# Fitting a nanobody to a helical face of GreA

An exposed helix that mixes charged, polar and hydrophobic side chains poses a chemical problem: a binder must cover the nonpolar patches while replacing the hydrogen bonds that neighbouring groups would otherwise make with water. The site studied here, on the bacterial transcription elongation factor GreA, was such a surface, and the binder was a nanobody of 118 residues.

Target sequence: MATKKMSRESYEKLVAELDDLKINKRKEVAERLKVARSYGDLSENAEYDEAKNEQAILEAQINELQYTIDNAEIVDDDNISVDEIGMSSKITIKRLDTGKTETFTIVGTNHANVKEGLISDESPIGKAAMKKRVGDTFIVEAPAGELKFEVVEISK

Starting nanobody: QVQLVESGGGLVQAGGSLRLSCAASGFTYDFYIFAWFRRAPGKEREFVAAIGYNSSGAFYTDSVKGRFTISRDHAKNTVSLQMNSLRPEDTAVYYCATILLRNQETYWGQGTRVTVSA

Modelled complex:
Amino acid sequence: MATKKMSRESYEKLVAELDDLKINKRKEVAERLKVARSYGDLSENAEYDEAKNEQAILEAQINELQYTIDNAEIVDDDNISVDEIGMSSKITIKRLDTGKTETFTIVGTNHANVKEGLISDESPIGKAAMKKRVGDTFIVEAPAGELKFEVVEISK
Amino acid sequence: QVQLVESGGGLVQAGGSLRLSCAASGFTYDFYIFAWFRRAPGKEREFVAAIGYNSSGAFYTDSVKGRFTISRDHAKNTVSLQMNSLRPEDTAVYYCATILLRNQETYWGQGTRVTVSA
Repeated sequence: MATKKMSRESYEKLVAELDDLKINKRKEVAERLKVARSYGDLSENAEYDEAKNEQAILEAQINELQYTIDNAEIVDDDNISVDEIGMSSKITIKRLDTGKTETFTIVGTNHANVKEGLISDESPIGKAAMKKRVGDTFIVEAPAGELKFEVVEISK
Repeated sequence: QVQLVESGGGLVQAGGSLRLSCAASGFTYDFYIFAWFRRAPGKEREFVAAIGYNSSGAFYTDSVKGRFTISRDHAKNTVSLQMNSLRPEDTAVYYCATILLRNQETYWGQGTRVTVSA
């Protein structure tokens, strides 16, 4: 079974994009075709051909997006893989210049609280750690220079 | 980054066939479509065919329907265009392209020339 796993939020974004293509973009292209067909001279043939080509490309885009949505498998946060760092991951990282380790949970910016070990996915560390695996290293730019970290552990 | 390399162009007599191939590299799994475009001498580049990266179903410009078949092979990372019943008006440089769904960014190959003699 060729499903694609995604969050509910990602799924809803794809559905909204598909709706925009079907509702708005199709209308725009259909209006261009209607206008182009109302003239029978040489310049109108070029506009008609361009609109027809745009229509074909649009339908290919809709078809691919529809396929992805139809084959989506929505997973909640509790089913997040521990193979790579993502939203809601609890990570232990080692600062390589000192050997010191720290443990953080990656959260949305509105829930960040560094004193409680909750870092934003948009923070320098959160951004750099995203999608890394145990044993990977990553670099964070700080005012005093680059800091290098190693991923020691990923959990939920 | 995405790279596209076409092959299979050449000289063929009207009524003949050619198979174009496009080797793609640098793709991860994103939402995009494959397309073939062509540019005839003295004309603007025009759409020929498209197919989704994952979905089935192909789309063609009217003048090639029933004669051309676009296909893809994930194992080889290729997209192909089988061109049958070729006509002199099919003479053009054929370009492979990918079009990303989210930002509509398009990547192009270098083109391969097809000449159909009468």

Residues were numbered sequentially along each chain, not by an antibody scheme. All structures were computed, and every effect came from a prediction model's assessment of the interface, not from measurement.

At the start, the nanobody's framework residues F37 and F47 lay against target I57. Its three binding loops, CDR1 to CDR3, also met the helix. In CDR1, I33 covered target A60 and Q61, while F31 reached target K4, L14 and T68. In CDR2, Y53 to S56 made hydrogen bonds around target N63 and E64, and F59 rested on target E59, A60 and N63. In CDR3, L101 touched target Q61 and E64. Each step mutated the current lead, meaning the best design so far.

## The loops along the helix

Step 1 introduced L101->H in CDR3, and the complex was predicted to hold together less tightly than that of the current lead. Histidine gave up the leucine's contacts with target Q61 and E64 for a hydrogen bond to target E17. The nanobody shifted, and its F31 left target K4 and L14. The new bond and some added packing elsewhere apparently did not repay these losses.

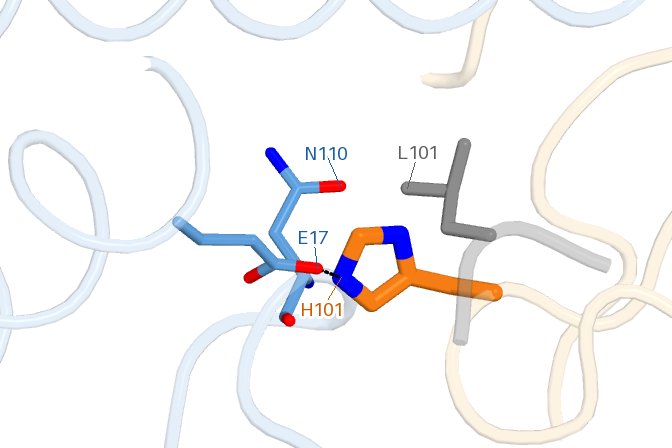
L101->H near target E17 and N110, with the old side chain in gray, the new one in orange and target residues in blue. Dashes in these pictures mark polar contacts in a single prediction; the text goes by what most predictions agree on, which may be fewer bonds.

In step 2, G57->N in CDR2 made the binder stick far less tightly in the model. The glycine had only grazed target N63, and the variant could not be placed reliably. Glycine fits tight spaces and unusual backbone angles, either of which the loop may have required.

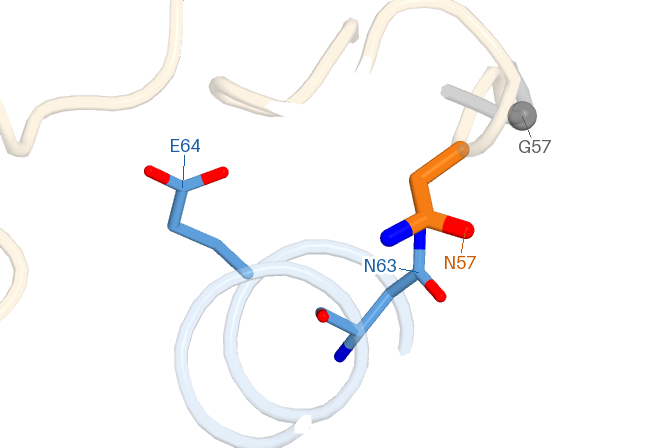
G57->N laid onto the earlier pose, beside target N63 and E64.

Step 3 gave a binder carrying F31->T and L101->Y, which underperformed the current lead in predicted binding. Both original side chains had rested against GreA, whereas neither replacement kept a stable contact in the shifted pose. Lost hydrophobic packing was a likely cause, although the cost could not be divided between the mutations.

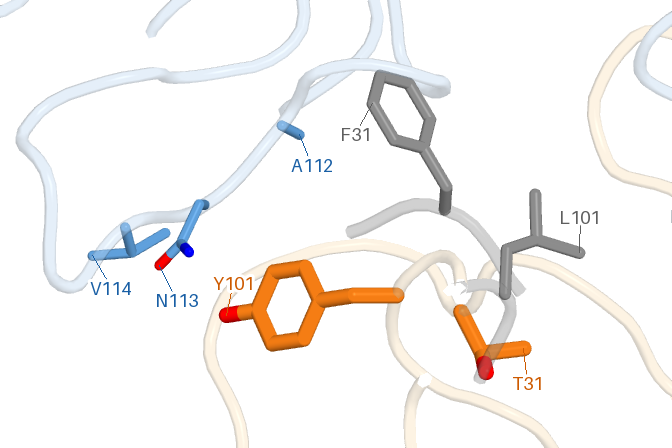
F31->T and L101->Y, with target A112, N113 and V114.

## CDR2 at target N63, E64 and Y67

The S55->L mutation of step 4 hurt predicted binding severely. The binder's serine had hydrogen-bonded to target N63 and E64 while lying against target Y67; with leucine, no dependable pose emerged. Leucine removed the hydroxyl and added nonpolar bulk, probably a poor match for an amide and a carboxylate.

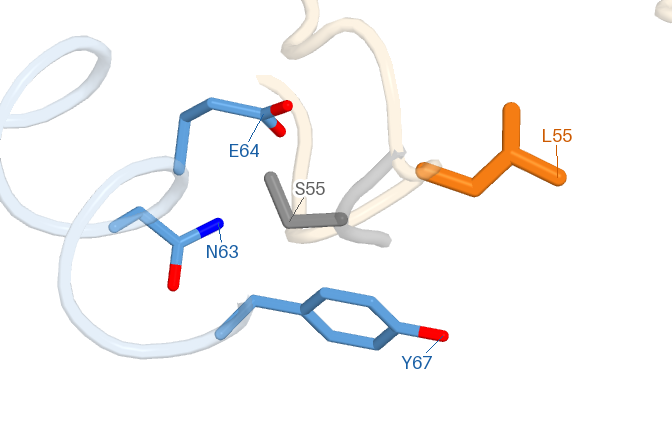
S55->L laid onto the earlier pose, among target N63, E64 and Y67.

In step 5, the predicted affinity conferred by S55->H trailed that of the current lead. The loss was smaller than with leucine, but the binding geometry was again uncertain. Histidine can form hydrogen bonds, yet its ring presumably could not make them from where the short serine had.

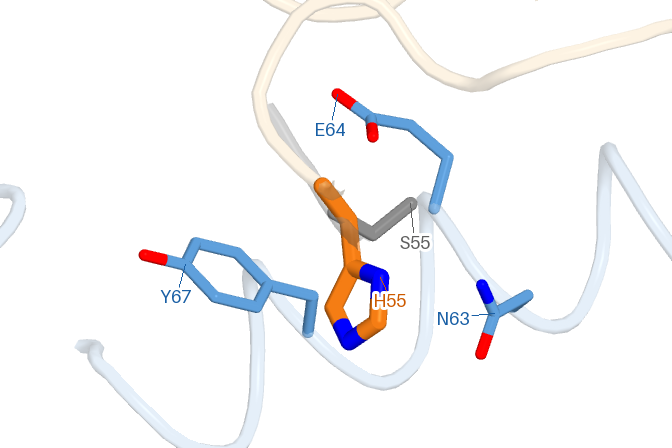
S55->H laid onto the earlier pose, among target N63, E64 and Y67.

Step 6 combined Y53->R with S55->Q, and the modelled complex was far weaker than that of the current lead. No trustworthy pose remained. Binder Y53 had bonded to target E64 through its backbone, which arginine could in principle preserve, while glutamine put its polar group farther out than serine had. Either mutation could have been responsible.

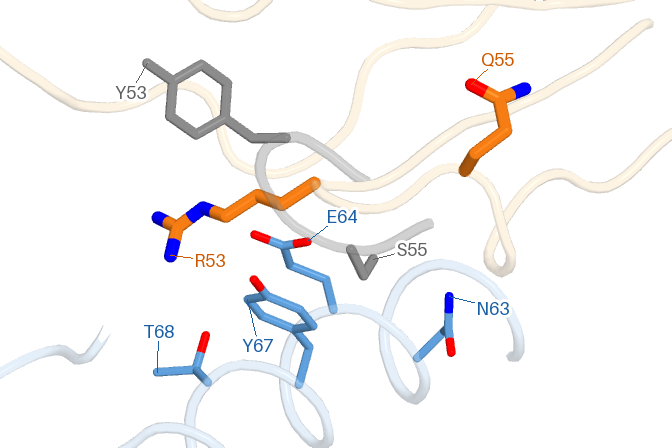
Y53->R and S55->Q laid onto the earlier pose, with target N63, E64, Y67 and T68.

In step 7, S55->T left the binder predicted to stick about as tightly as before. Threonine kept the backbone and side-chain hydrogen bonds to target E64 and the packing on target Y67, though it lost target N63. This suggested that a small hydroxyl-bearing residue facing target E64 was the important feature. With no clear gain, the lead retained serine.

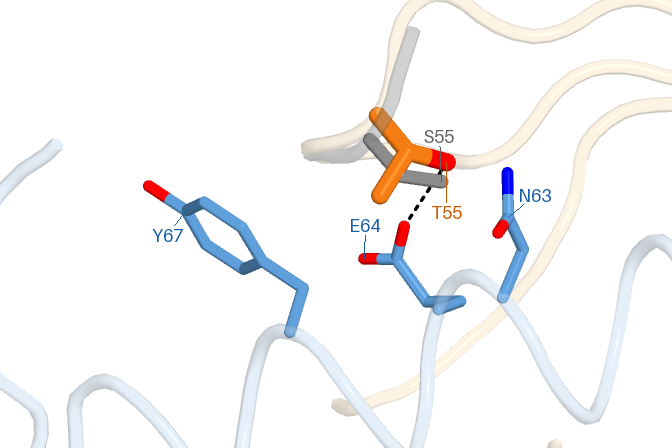
S55->T beside target N63, E64 and Y67.

## The surface shared by CDR1 and CDR2

Step 8 produced a binder carrying F31->Y and G52->A, which fell far short of the current lead in computed binding. The model could not settle on a placement. Tyrosine added a hydroxyl to a ring that had touched target L14, and alanine added a methyl where glycine had skimmed target E64. Burial of the hydroxyl or crowding by the methyl was plausible, but neither was isolated.

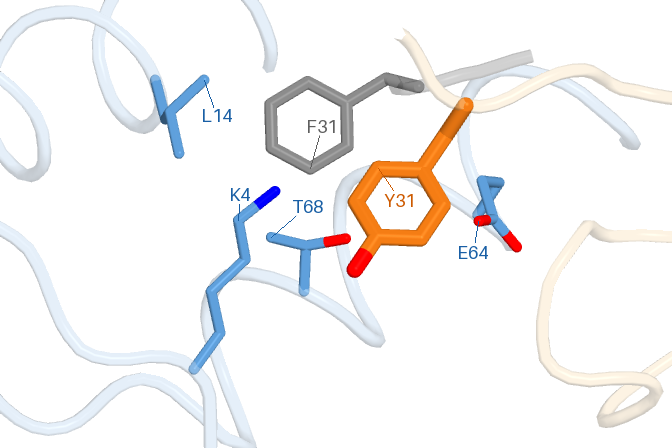
F31->Y laid onto the earlier pose, with target K4, L14, E64 and T68.

In step 9, the pair Y32->E and S55->F hurt predicted binding. The variant's position on GreA was unresolved. Binder Y32 had only brushed target E64, but a glutamate there might have repelled it. Phenylalanine also removed the hydroxyl at binder position 55, a loss that had accompanied weaker predictions before.

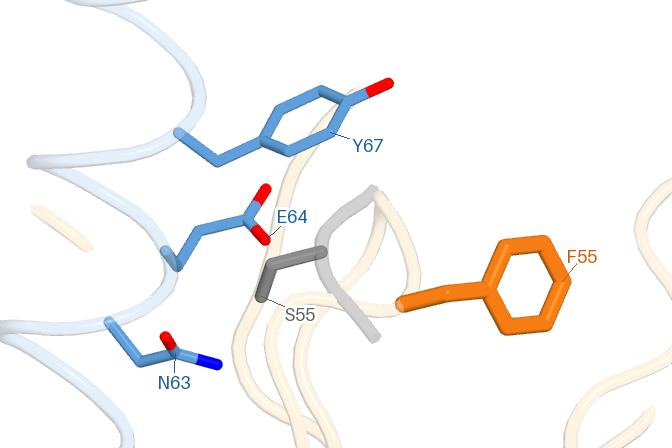
S55->F laid onto the earlier pose, with target N63, E64 and Y67.

The affinity expected from F31->N with S55->G, in step 10, lay far below that of the current lead. No reliable complex was obtained. Asparagine replaced the ring that had met target K4, L14 and T68, and glycine had no side chain to offer target E64. The pair probably weakened a nonpolar and a polar attachment at once.

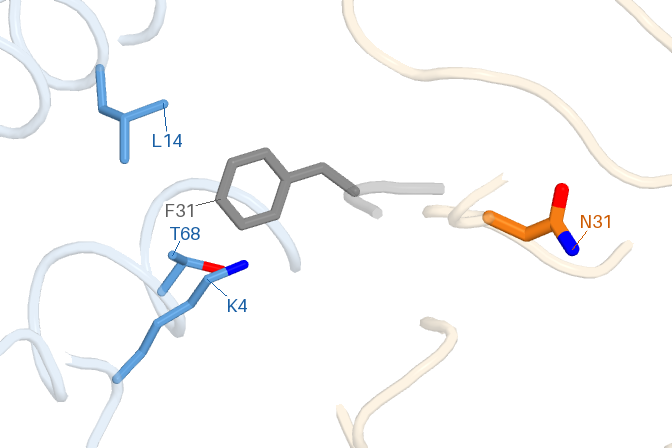
F31->N laid onto the earlier pose, near target K4, L14 and T68.

Step 11 paired G52->N with F59->T, and the complex was predicted to be much looser than that of the current lead. Its geometry was too doubtful to interpret. Threonine was unlikely to span target E59, A60 and N63 as phenylalanine had, and asparagine may have crowded the loop near target E64.

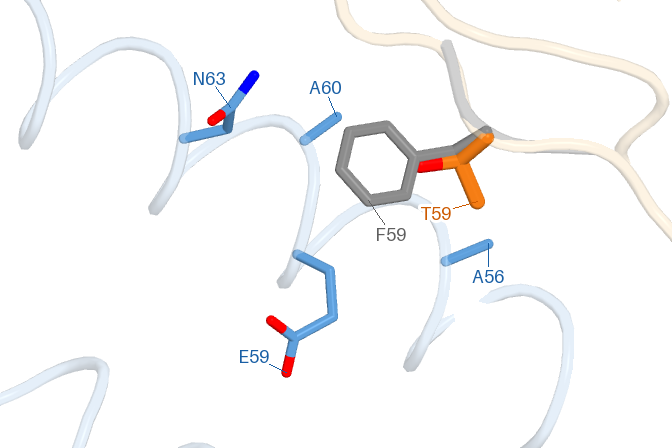
F59->T laid onto the earlier pose, over target A56, E59, A60 and N63.

In step 12, A50->L and Y53->H together made the binder stick less tightly in the prediction. Leucine reached target I57 and A60, where alanine had hardly met the latter, and histidine kept the backbone bond to target E64. Binder D62 even gained a salt bridge to target K52. However, the pose moved, separating binder F31, F47 and S55 from their packing on target K4, A56 and N63, respectively. The new contacts seemingly did not make up for the disturbed fit.

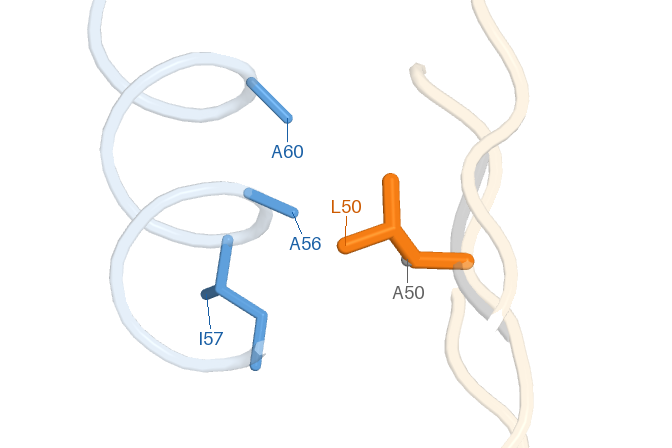
A50->L facing target A56, I57 and A60.

The binder of step 13 carried I33->D and greatly underperformed the current lead in modelled binding. Isoleucine had covered target A60 and Q61 near the middle of the site, whereas the variant found no convincing pose. Burying a carboxylate is costly, and the nearby target E64 probably made a negative charge still less welcome.

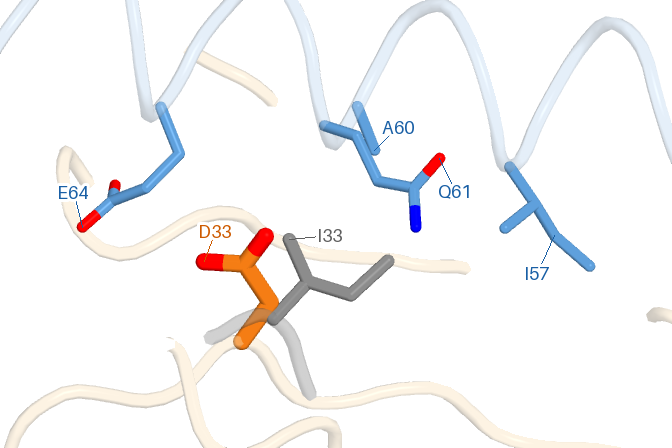
I33->D laid onto the earlier pose, with target I57, A60, Q61 and E64.

In step 14, the F31->L mutation helped predicted binding, and the variant became the current lead. The pose shifted, and leucine kept the contact with target T68 while releasing target K4 and L14. These contacts alone did not explain the gain. A smaller side chain that was still hydrophobic may have let the nanobody seat itself better.

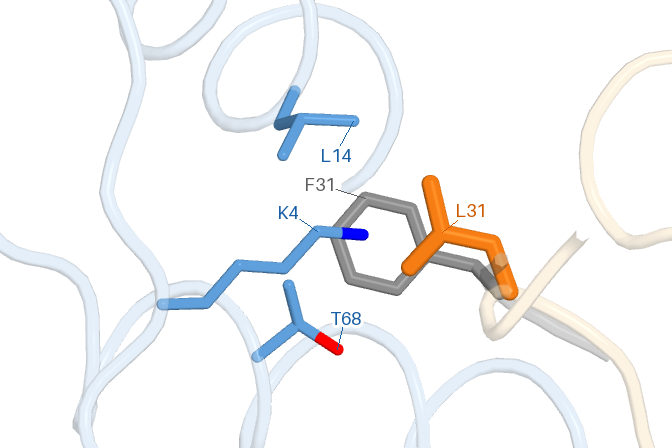
F31->L with target K4, L14 and T68.

## CDR3 and the base of CDR1

Step 15 added L101->V and Q104->N to the L31 design, and the predicted affinity exceeded that of the current lead, so both were carried forward. Valine packed against target Q61, E64 and L65, as leucine had in that lead, and asparagine preserved the glutamine's hydrogen bond to target Q61. As the pose adjusted, binder L100 gained a backbone hydrogen bond to target Q61, binder I99 met target I57, and binder L31 met target L65. Binder S56 lost its backbone bond to target N63. The shorter side chains may have drawn CDR3 closer to the helix, but neither mutation could be credited alone.

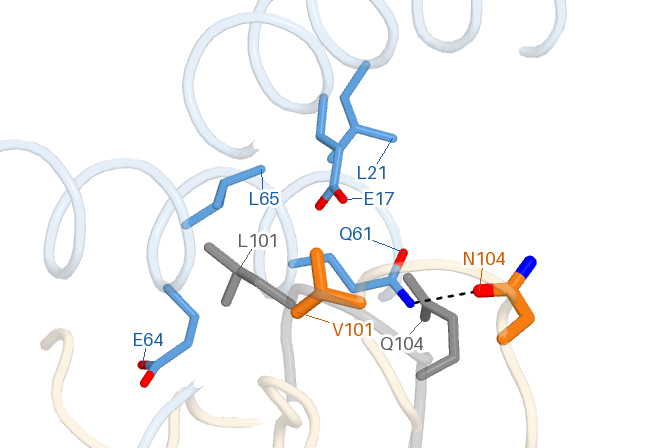
L101->V and Q104->N with target E17, L21, Q61, E64 and L65.

Step 16 introduced F34->M, and the complex was predicted to bind less tightly than the current lead, which was retained. Neither side chain made a lasting contact with GreA. The pose nevertheless moved: binder Y29 left target A112 and V114, and binder S55 lost its bond to the backbone of target E64, although CDR2 gained other hydrogen bonds. This position usually points into a nanobody's core, so the effect probably came indirectly through the shape of CDR1.

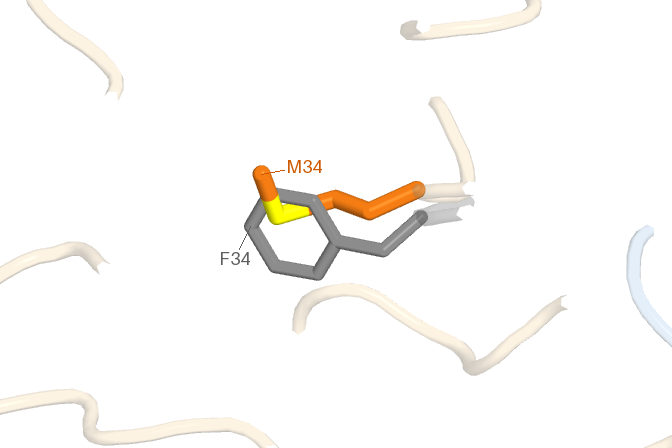
F34->M, with no target residue close enough to be drawn.

## The interface as a whole

The best design was that of step 15, carrying F31->L, L101->V and Q104->N. It was predicted to bind far better than the starting nanobody, although confidence in its modelled interface was only moderate.

Final nanobody: QVQLVESGGGLVQAGGSLRLSCAASGFTYDLYIFAWFRRAPGKEREFVAAIGYNSSGAFYTDSVKGRFTISRDHAKNTVSLQMNSLRPEDTAVYYCATILVRNNETYWGQGTRVTVSA

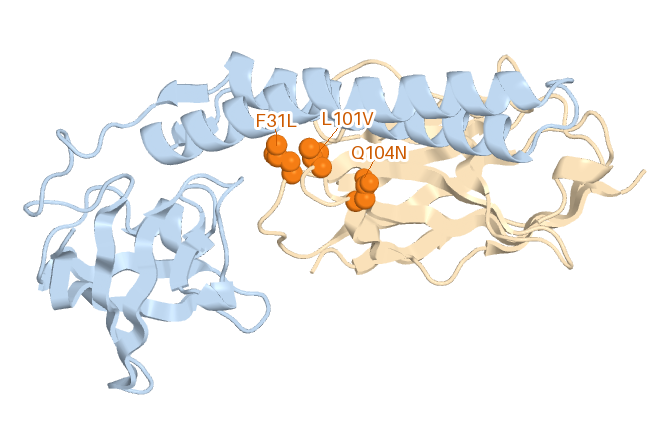
The final complex, with the target in pale blue, the binder in pale orange and the side chains changed by F31->L, L101->V and Q104->N as orange spheres.

The predictions favored a binder that laid hydrophobic side chains along the GreA helix. Binder I33, F47, F59 and I99 covered the stretch around target A56, I57 and A60, while the aliphatic L31 and V101 met the region around target L65. At the edge, binder F27 lay on target S123 and P124, and binder Y29 on target A112 and V114, although neither was varied.

The favored polar contacts were compact. Target E64 was held by the backbone of binder residues 53 to 55 and by a serine or threonine at 55, and target Q61 by binder N104 and the backbone of L100.

On the binder, the predictions argued against a bulky residue at 55, a negative charge at 33 and histidine at 101, and for keeping G57 and F34 despite their minimal direct contact. Less certainly, because the evidence came from paired mutations, they favored keeping G52 and F59 and avoiding polar residues at 31.